Engineer: What surface of the target does this binder cover?

Analyst: A largely helical face, rich in leucine and isoleucine, with aromatic and charged residues scattered through it. The target is a Rickettsia acyl-[acyl-carrier-protein]--UDP-N-acetylglucosamine O-acyltransferase, possibly just one domain. All structures and binding effects here are computed estimates that experiments would have to confirm.

Engineer: The target sequence is MSNIPKIDDYYYRFLQSILLKTLEQNKAAETYLLQQDFNSALNEIRNVNEQLEEYSSILSLLKVIKTHFSDKKIYN

The starting binder, a three-helix design of 72 residues, is LSLAEVDRLKREDPALLRKIIYILESMEEIKKLEKEILKLAEETEGKDDEAAIREIIRLARERRAVMERAAN

Predicted starting complex, target first:
């Protein structure tokens, strides 16, 4: 199997698309809060985290990266 | 994405690697802010606490700011 160089860019674009969707959900939550619709607001807030949890393996990657580069080279 | 691919990115496209790390760190902060919001909402349930409601709104706006910076 070959790894295409664009796979890395695909991961980045995919992560961006998740954030953009969560941004719209969070804006909806803010609107519901201002309308005093707490149940709808909290549902939208939970929906954001449910979406992030679907990709929990991606989020665990950060812990692995930090452990692998404990000498802080990736930050400078 | 494997450790070998991370090491390759560090050599070949470190700017892309930094962008990926930034998004992942931002996602952790987003989840942390949700915990703070839900904790305060649970503590405020059934109460008419205007200060707590304002704090929940502030936290949601802070969460949005994290999302906006990371999606940039």
């Amino acid at each position: 199997m070959s790894n295409i160089p664009k796979i890395d860019d695909y991961y980045y674009r995919f992560l961006q698309s998740i954030l953009l969707k969560t941004l719209e959900q969070n804006k909806a939550a803010e609107t519901y809060l201002l309308q005093q619709d707490f149940n709808s607001a909290l549902n939208e807030i939970r929906n954001v985290n449910e979406q992030l949890e679907e990709y929990s393996s991606i989020l665990s990657l950060l812990k692995v990266i930090k452990t692998h580069f404990s000498d802080k080279k990736i930050y400078n | 994405l494997s450790l070998a691919e991370v090491d390759r990115l560090k050599r070949e496209d470190p700017a892309l690697l930094r962008k990926i790390i930034y998004i992942l760190e931002s996602m952790e902060e987003i989840k942390k802010l949700e915990k703070e919001i839900l904790k305060l909402a649970e503590e405020t349930e059934g109460k008419d606490d205007e200060a707590a409601i304002r704090e929940i709104i502030r936290l949601a706006r802070e969460r949005r700011a994290v999302m906006e910076r990371a999606a940039n």

Each mutant is built on and compared with the incumbent, the best binder so far. What does L9Q/I21M do? In helix 1, L9 touches target D8; in helix 2, I21 lies against target I65, I74 and Y75.

Analyst: The pair is computed to be unfavorable, and no reliable pose emerges. Glutamine adds polarity and methionine adds flexibility, so either might loosen this end of the interface.

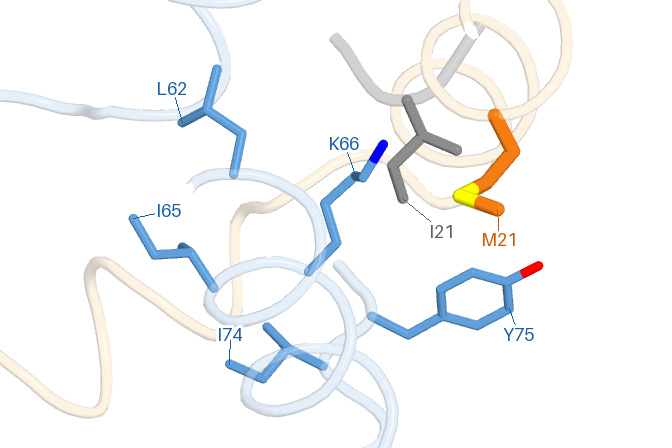
I21M near target I65, I74 and Y75, with the old side chain gray, the new one orange and target residues blue. These views use one predicted model apiece and draw its polar contacts as dashes; the text counts only contacts that most of the models share.

Engineer: And K19Q/R63P/M67E? K19 touches target Y12. In helix 3, R63 meets target V48, and M67 meets target T22, L23, N26 and V48.

Analyst: That is computed to be strongly unfavorable, with no dependable placement. Proline probably disrupts the helix, and glutamate brings charge to a mostly nonpolar patch.

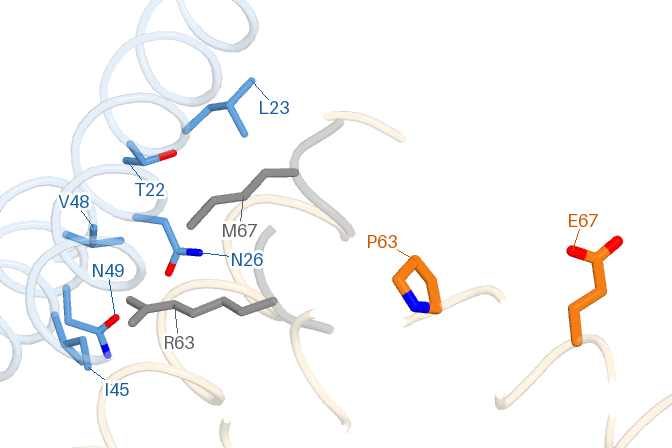
M67E and R63P, overlaid on the earlier pose, near target T22, L23, N26 and V48.

Engineer: What about E34R/I37V in helix 2? Both residues touch target I45, and E34 also reaches target N49.

Analyst: The computed effect is very unfavorable, and the pose is uncertain. Arginine reverses the charge not far from target R46, while valine offers less nonpolar surface; either could matter.

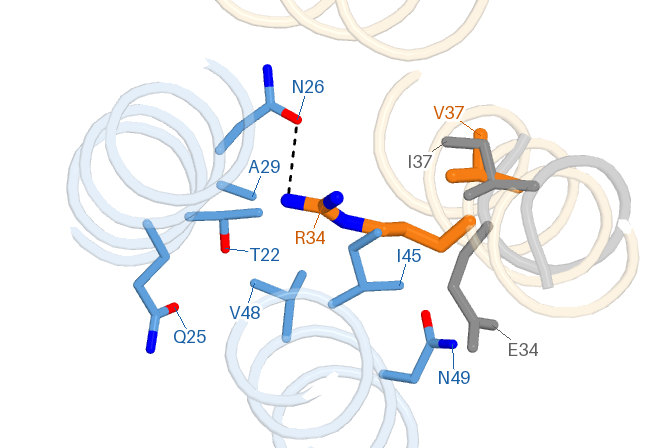
E34R and I37V near target I45, V48 and N49.

Engineer: Take L16Y/L24F/R64D. L16 contacts target D8 and Y12, and L24 contacts target I58, L59 and L62. R64 rests on target L23 and K27 and forms a salt bridge with target E30.

Analyst: It comes out unfavorable. Y16 hydrogen-bonds to the target backbone, and F24 reaches target Y11, L15 and I65. But D64 replaces attraction to target E30 with repulsion, which may outweigh those gains.

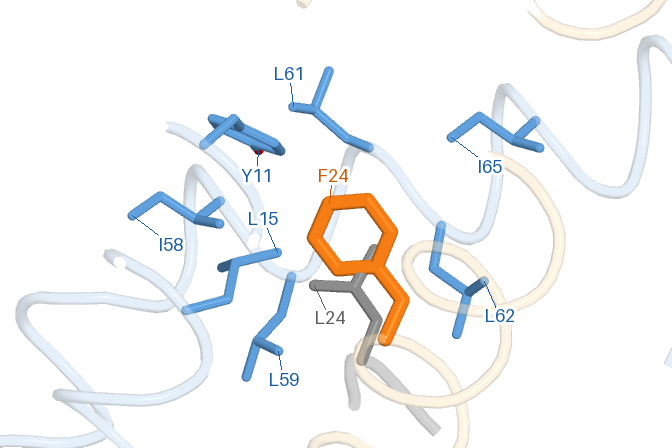
L24F among target Y11, L15, I58, L62 and I65.

Engineer: How does I23M/R63M fare? I23 sits against target Y12, L15, Q16 and L19, and R63 against target V48.

Analyst: This mutant is computed to be favorable and becomes the incumbent. M23 keeps the same partners, M63 only grazes target N26, and binder R61 gains a salt bridge to target E30. Flexible methionine may fit better, or helix 3 may settle differently; neither substitution can take sole credit.

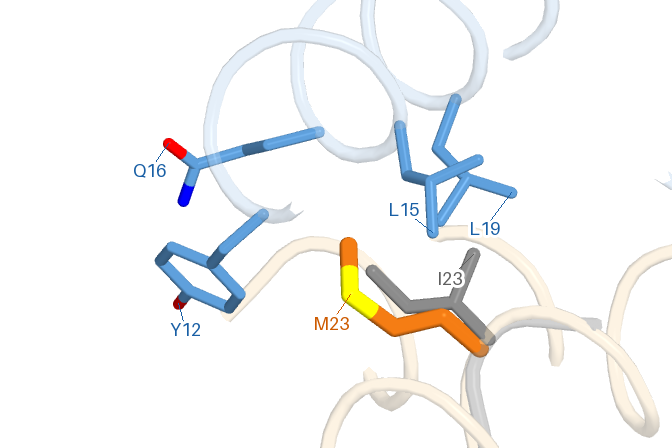
I23M beside target Y12, L15, Q16 and L19.

Engineer: Next is I21R/I56F. I21 contacts target I65 and I74, and I56, in helix 3, contacts target L33.

Analyst: Strongly unfavorable, by computation. F56 adds target L42, but R21 trades its nonpolar contacts for a hydrogen bond to the backbone of target F69. Binder R8 also loses its salt bridge to target D8. A charge probably suits position 21 poorly.

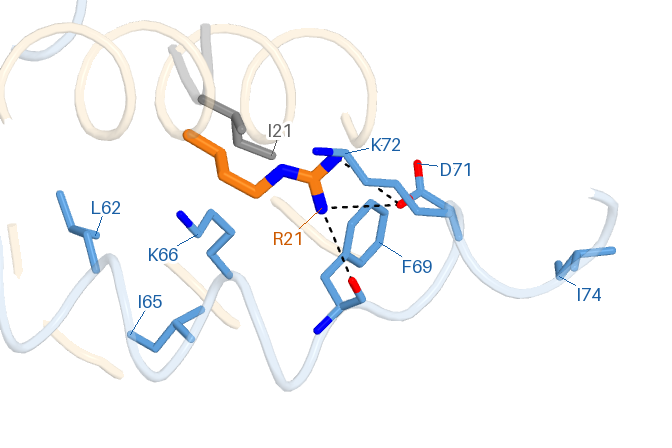
I21R near target I65, F69 and I74.

Engineer: And K19Y/R61H? K19 lies on target Y12, while R61 pairs with target E30.

Analyst: The prediction is again very unfavorable. Y19 still meets target Y12, but H61 hardly reaches target E30. Histidine is shorter and mostly uncharged, so the lost salt bridge is a plausible cause.

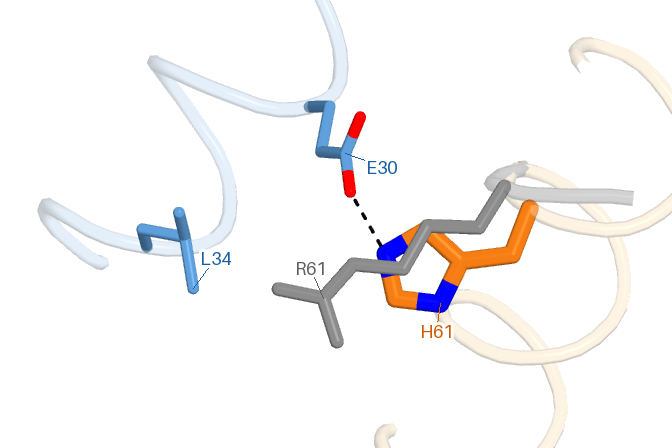
R61H near target E30 and L34.

Engineer: What of L3D/L24A/E34G? L3 touches target V64 and H68, L24 touches target L15, I58 and L62, and E34 touches target I45 and N49.

Analyst: It is computed to be roughly neutral, so the incumbent stays. D3 has no lasting contact, A24 retains only target L62, and G34 barely meets its former partners. Small gains appear elsewhere, but the contacts don't explain this tolerance.

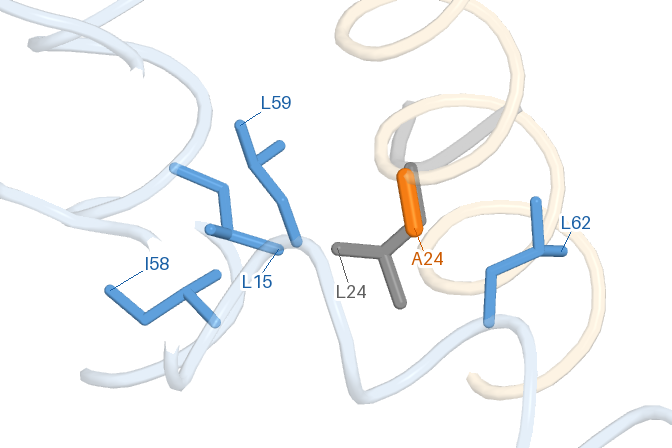
L24A near target L15, I58 and L62.

Engineer: Consider I30W/R61V. I30 rests on target L52, and R61 makes the salt bridge with target E30.

Analyst: The computed result is strongly unfavorable, without a trustworthy pose. Tryptophan may crowd the interface, and valine, like histidine, would give up the salt bridge.

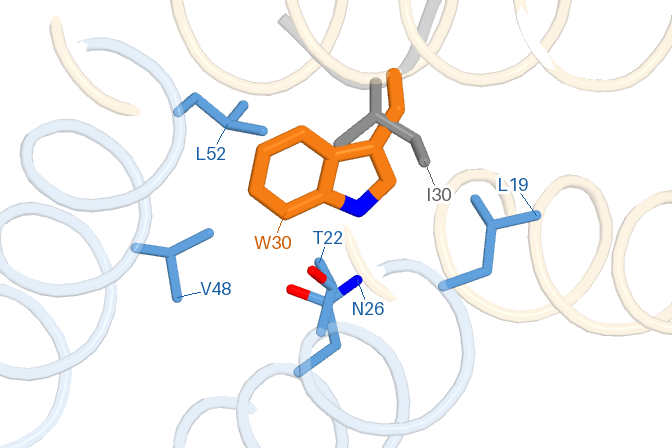
I30W near target L19, T22, V48 and L52.

Engineer: And M27L/I37G? M27 nestles among target L15, I18, L19, L52 and L59, and I37 lies on target I45.

Analyst: These are computed to be highly unfavorable, and the binder finds no convincing position. Leucine may lack methionine's reach, while glycine removes packing and tends to weaken helices. Both mutants that shrink I37 fare badly, though each carries another change.

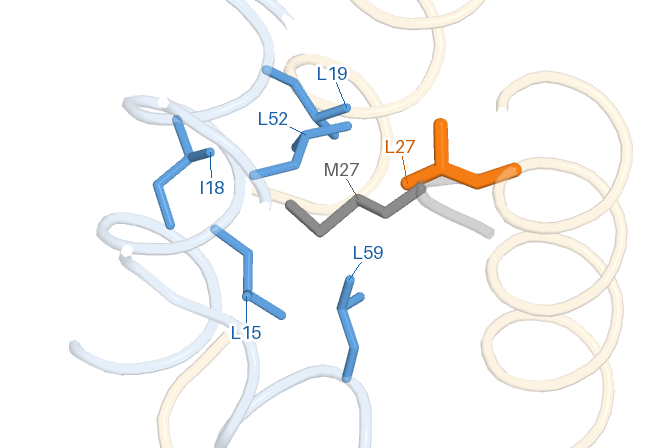
M27L, overlaid on the earlier pose, among target L15, I18, L19, L52 and L59.

Engineer: What happens with D7L/I57V? D7 only brushes target H68 and F69, and I57 contacts target L33.

Analyst: The estimate is unfavorable. L7 now rests against both rings, and V57 keeps target L33, so the contacts offer no clear explanation.

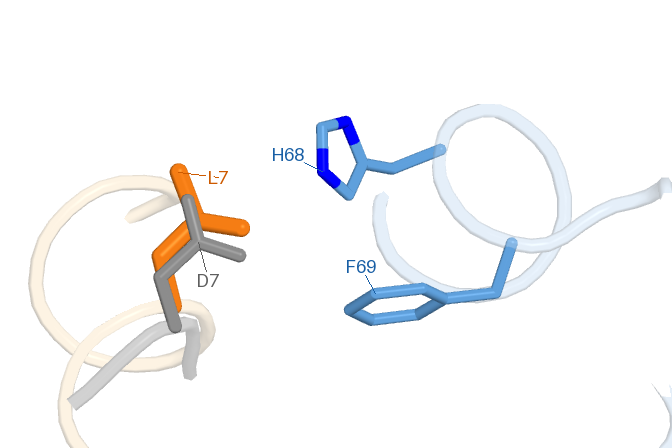
D7L beside target H68 and F69.

Engineer: Then E28P/E34Q, both in helix 2? E28 touches target L62, and E34 touches target I45 and N49.

Analyst: Together they are computed to be favorable, making this the incumbent. P28 meets target L59. Q34 hydrogen-bonds to the backbone of target I45 and lies against target V48, N49 and L52, while binder E42 gains a salt bridge to target R46. Unlike glutamate, glutamine can donate a hydrogen bond, which may help. Proline's contribution is unclear.

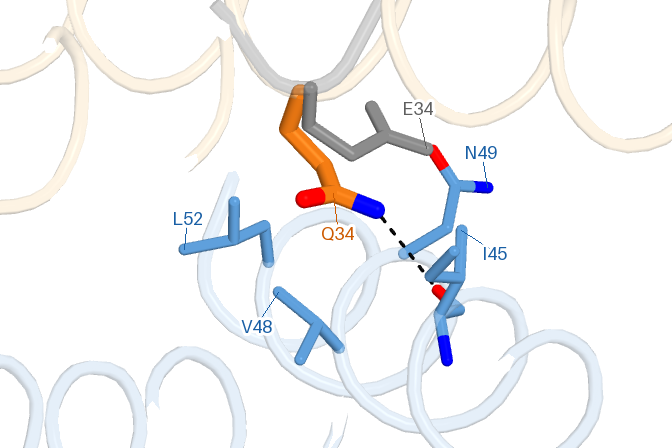
E34Q among target I45, V48, N49 and L52.

Engineer: How about K10Y/M67L? K10 contacts target F69 and I74, and M67 contacts target T22, L23 and N26.

Analyst: The computed change is negligible, and neither is kept. Y10 retains only target F69, while L67 keeps methionine's partners and adds target L19. That patch apparently accepts another nonpolar side chain.

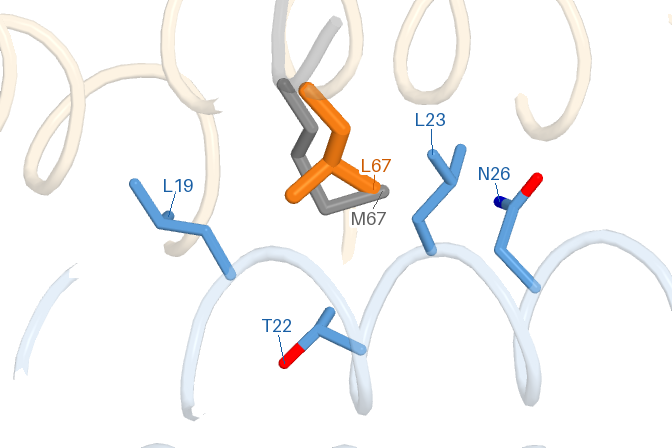
M67L near target L19, T22, L23 and N26.

Engineer: And P28E/A41I/A60M? P28 touches target L59, A41 skims target F38, L42 and I45, and A60's backbone hydrogen-bonds to target N26.

Analyst: The computation finds this favorable, and it takes over as incumbent. I41 presses against target F38, A41, L42 and I45. M60 keeps the hydrogen bond and adds target A29, E30, L33 and I45. The larger side chains probably fill space the alanines leave empty. The restored E28 scarcely touches the target, but removing proline may steady the helix.

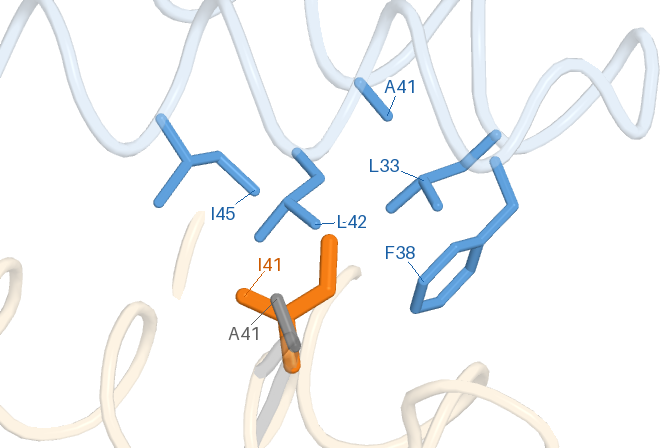
A41I among target F38, A41, L42 and I45.

Engineer: What does I20L/E25N do? I20 touches target Y11, and E25 touches target L62 and forms a salt bridge with target K66.

Analyst: It is computed to be about neutral, leaving the incumbent in place. L20 shifts to target Y12, and N25 hydrogen-bonds to target K66. Each seems to exchange one interaction for a comparable one.

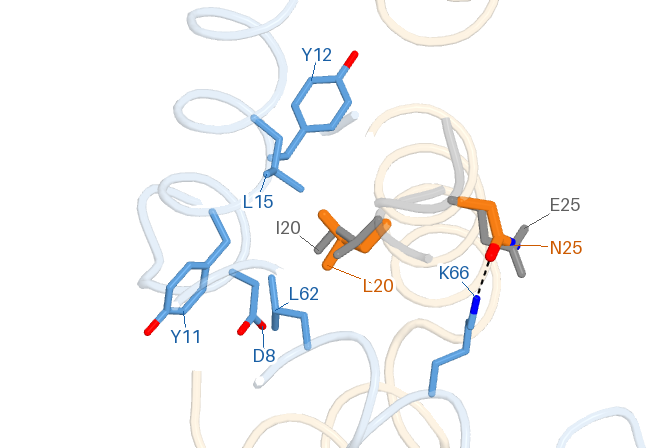
I20L and E25N near target Y11, Y12, L62 and K66.

Engineer: And K19R/E45D? K19 lies on target Y12, and E45, in a loop, lies on target F38.

Analyst: The prediction is essentially unchanged, so these are not carried forward. R19 keeps target Y12, while the shorter D45 loses steady contact, suggesting that this loop contact contributes little.

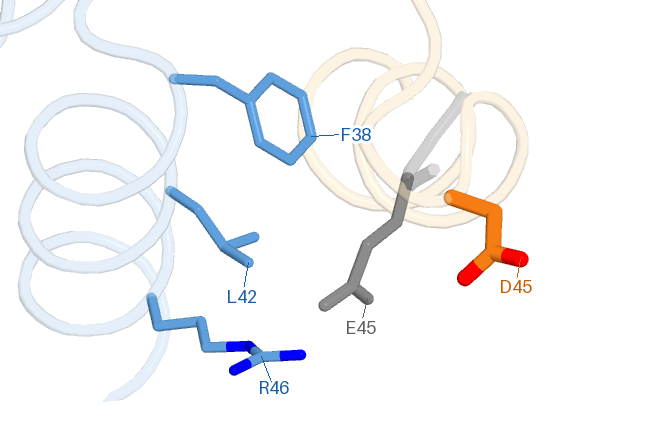
E45D near target F38, L42 and R46.

Engineer: Which design is best overall?

Analyst: The incumbent carrying I23M/E34Q/A41I/A60M/R63M. It is computed to be far more favorable than the start, with a confidently predicted interface. Its sequence is LSLAEVDRLKREDPALLRKIIYMLESMEEIKKLQKEILKLIEETEGKDDEAAIREIIRLMREMRAVMERAAN

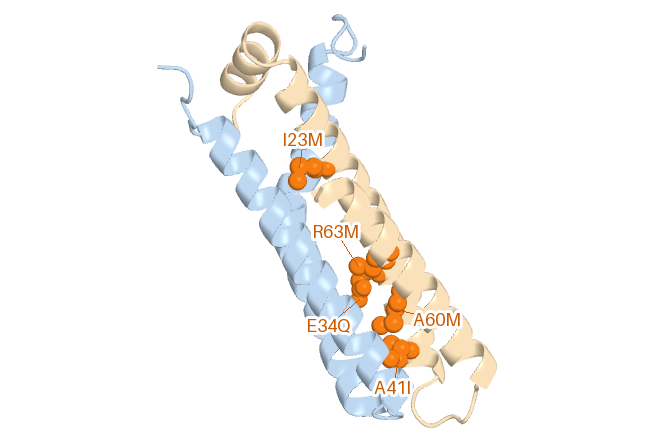
The final complex, with the target pale blue, the binder pale orange and side chains that differ from the start as orange spheres.

Engineer: So what does this target want from a binder?

Analyst: The predictions favor nonpolar side chains along helices 2 and 3, although grouped substitutions make each position's role an inference. Binder I21 covers target I65, M23 and M27 flank target L19, and I37, I41 and M60 converge on target I45. Methionine or leucine at binder position 67 suits target T22 and L23.

Among polar residues, they favor binder Q34 by target I45 and N49, and binder R61 and R64 facing target E30. Binder positions 3, 10, 20, 24, 25 and 45 tolerate some change.

They argue against charge at binder position 21, shrinking I37, or replacing the arginines that meet target E30. Proline at 63, glutamate at 67, arginine at 34, tryptophan at 30 and leucine at 27 are also suspect, though each appears only alongside other substitutions.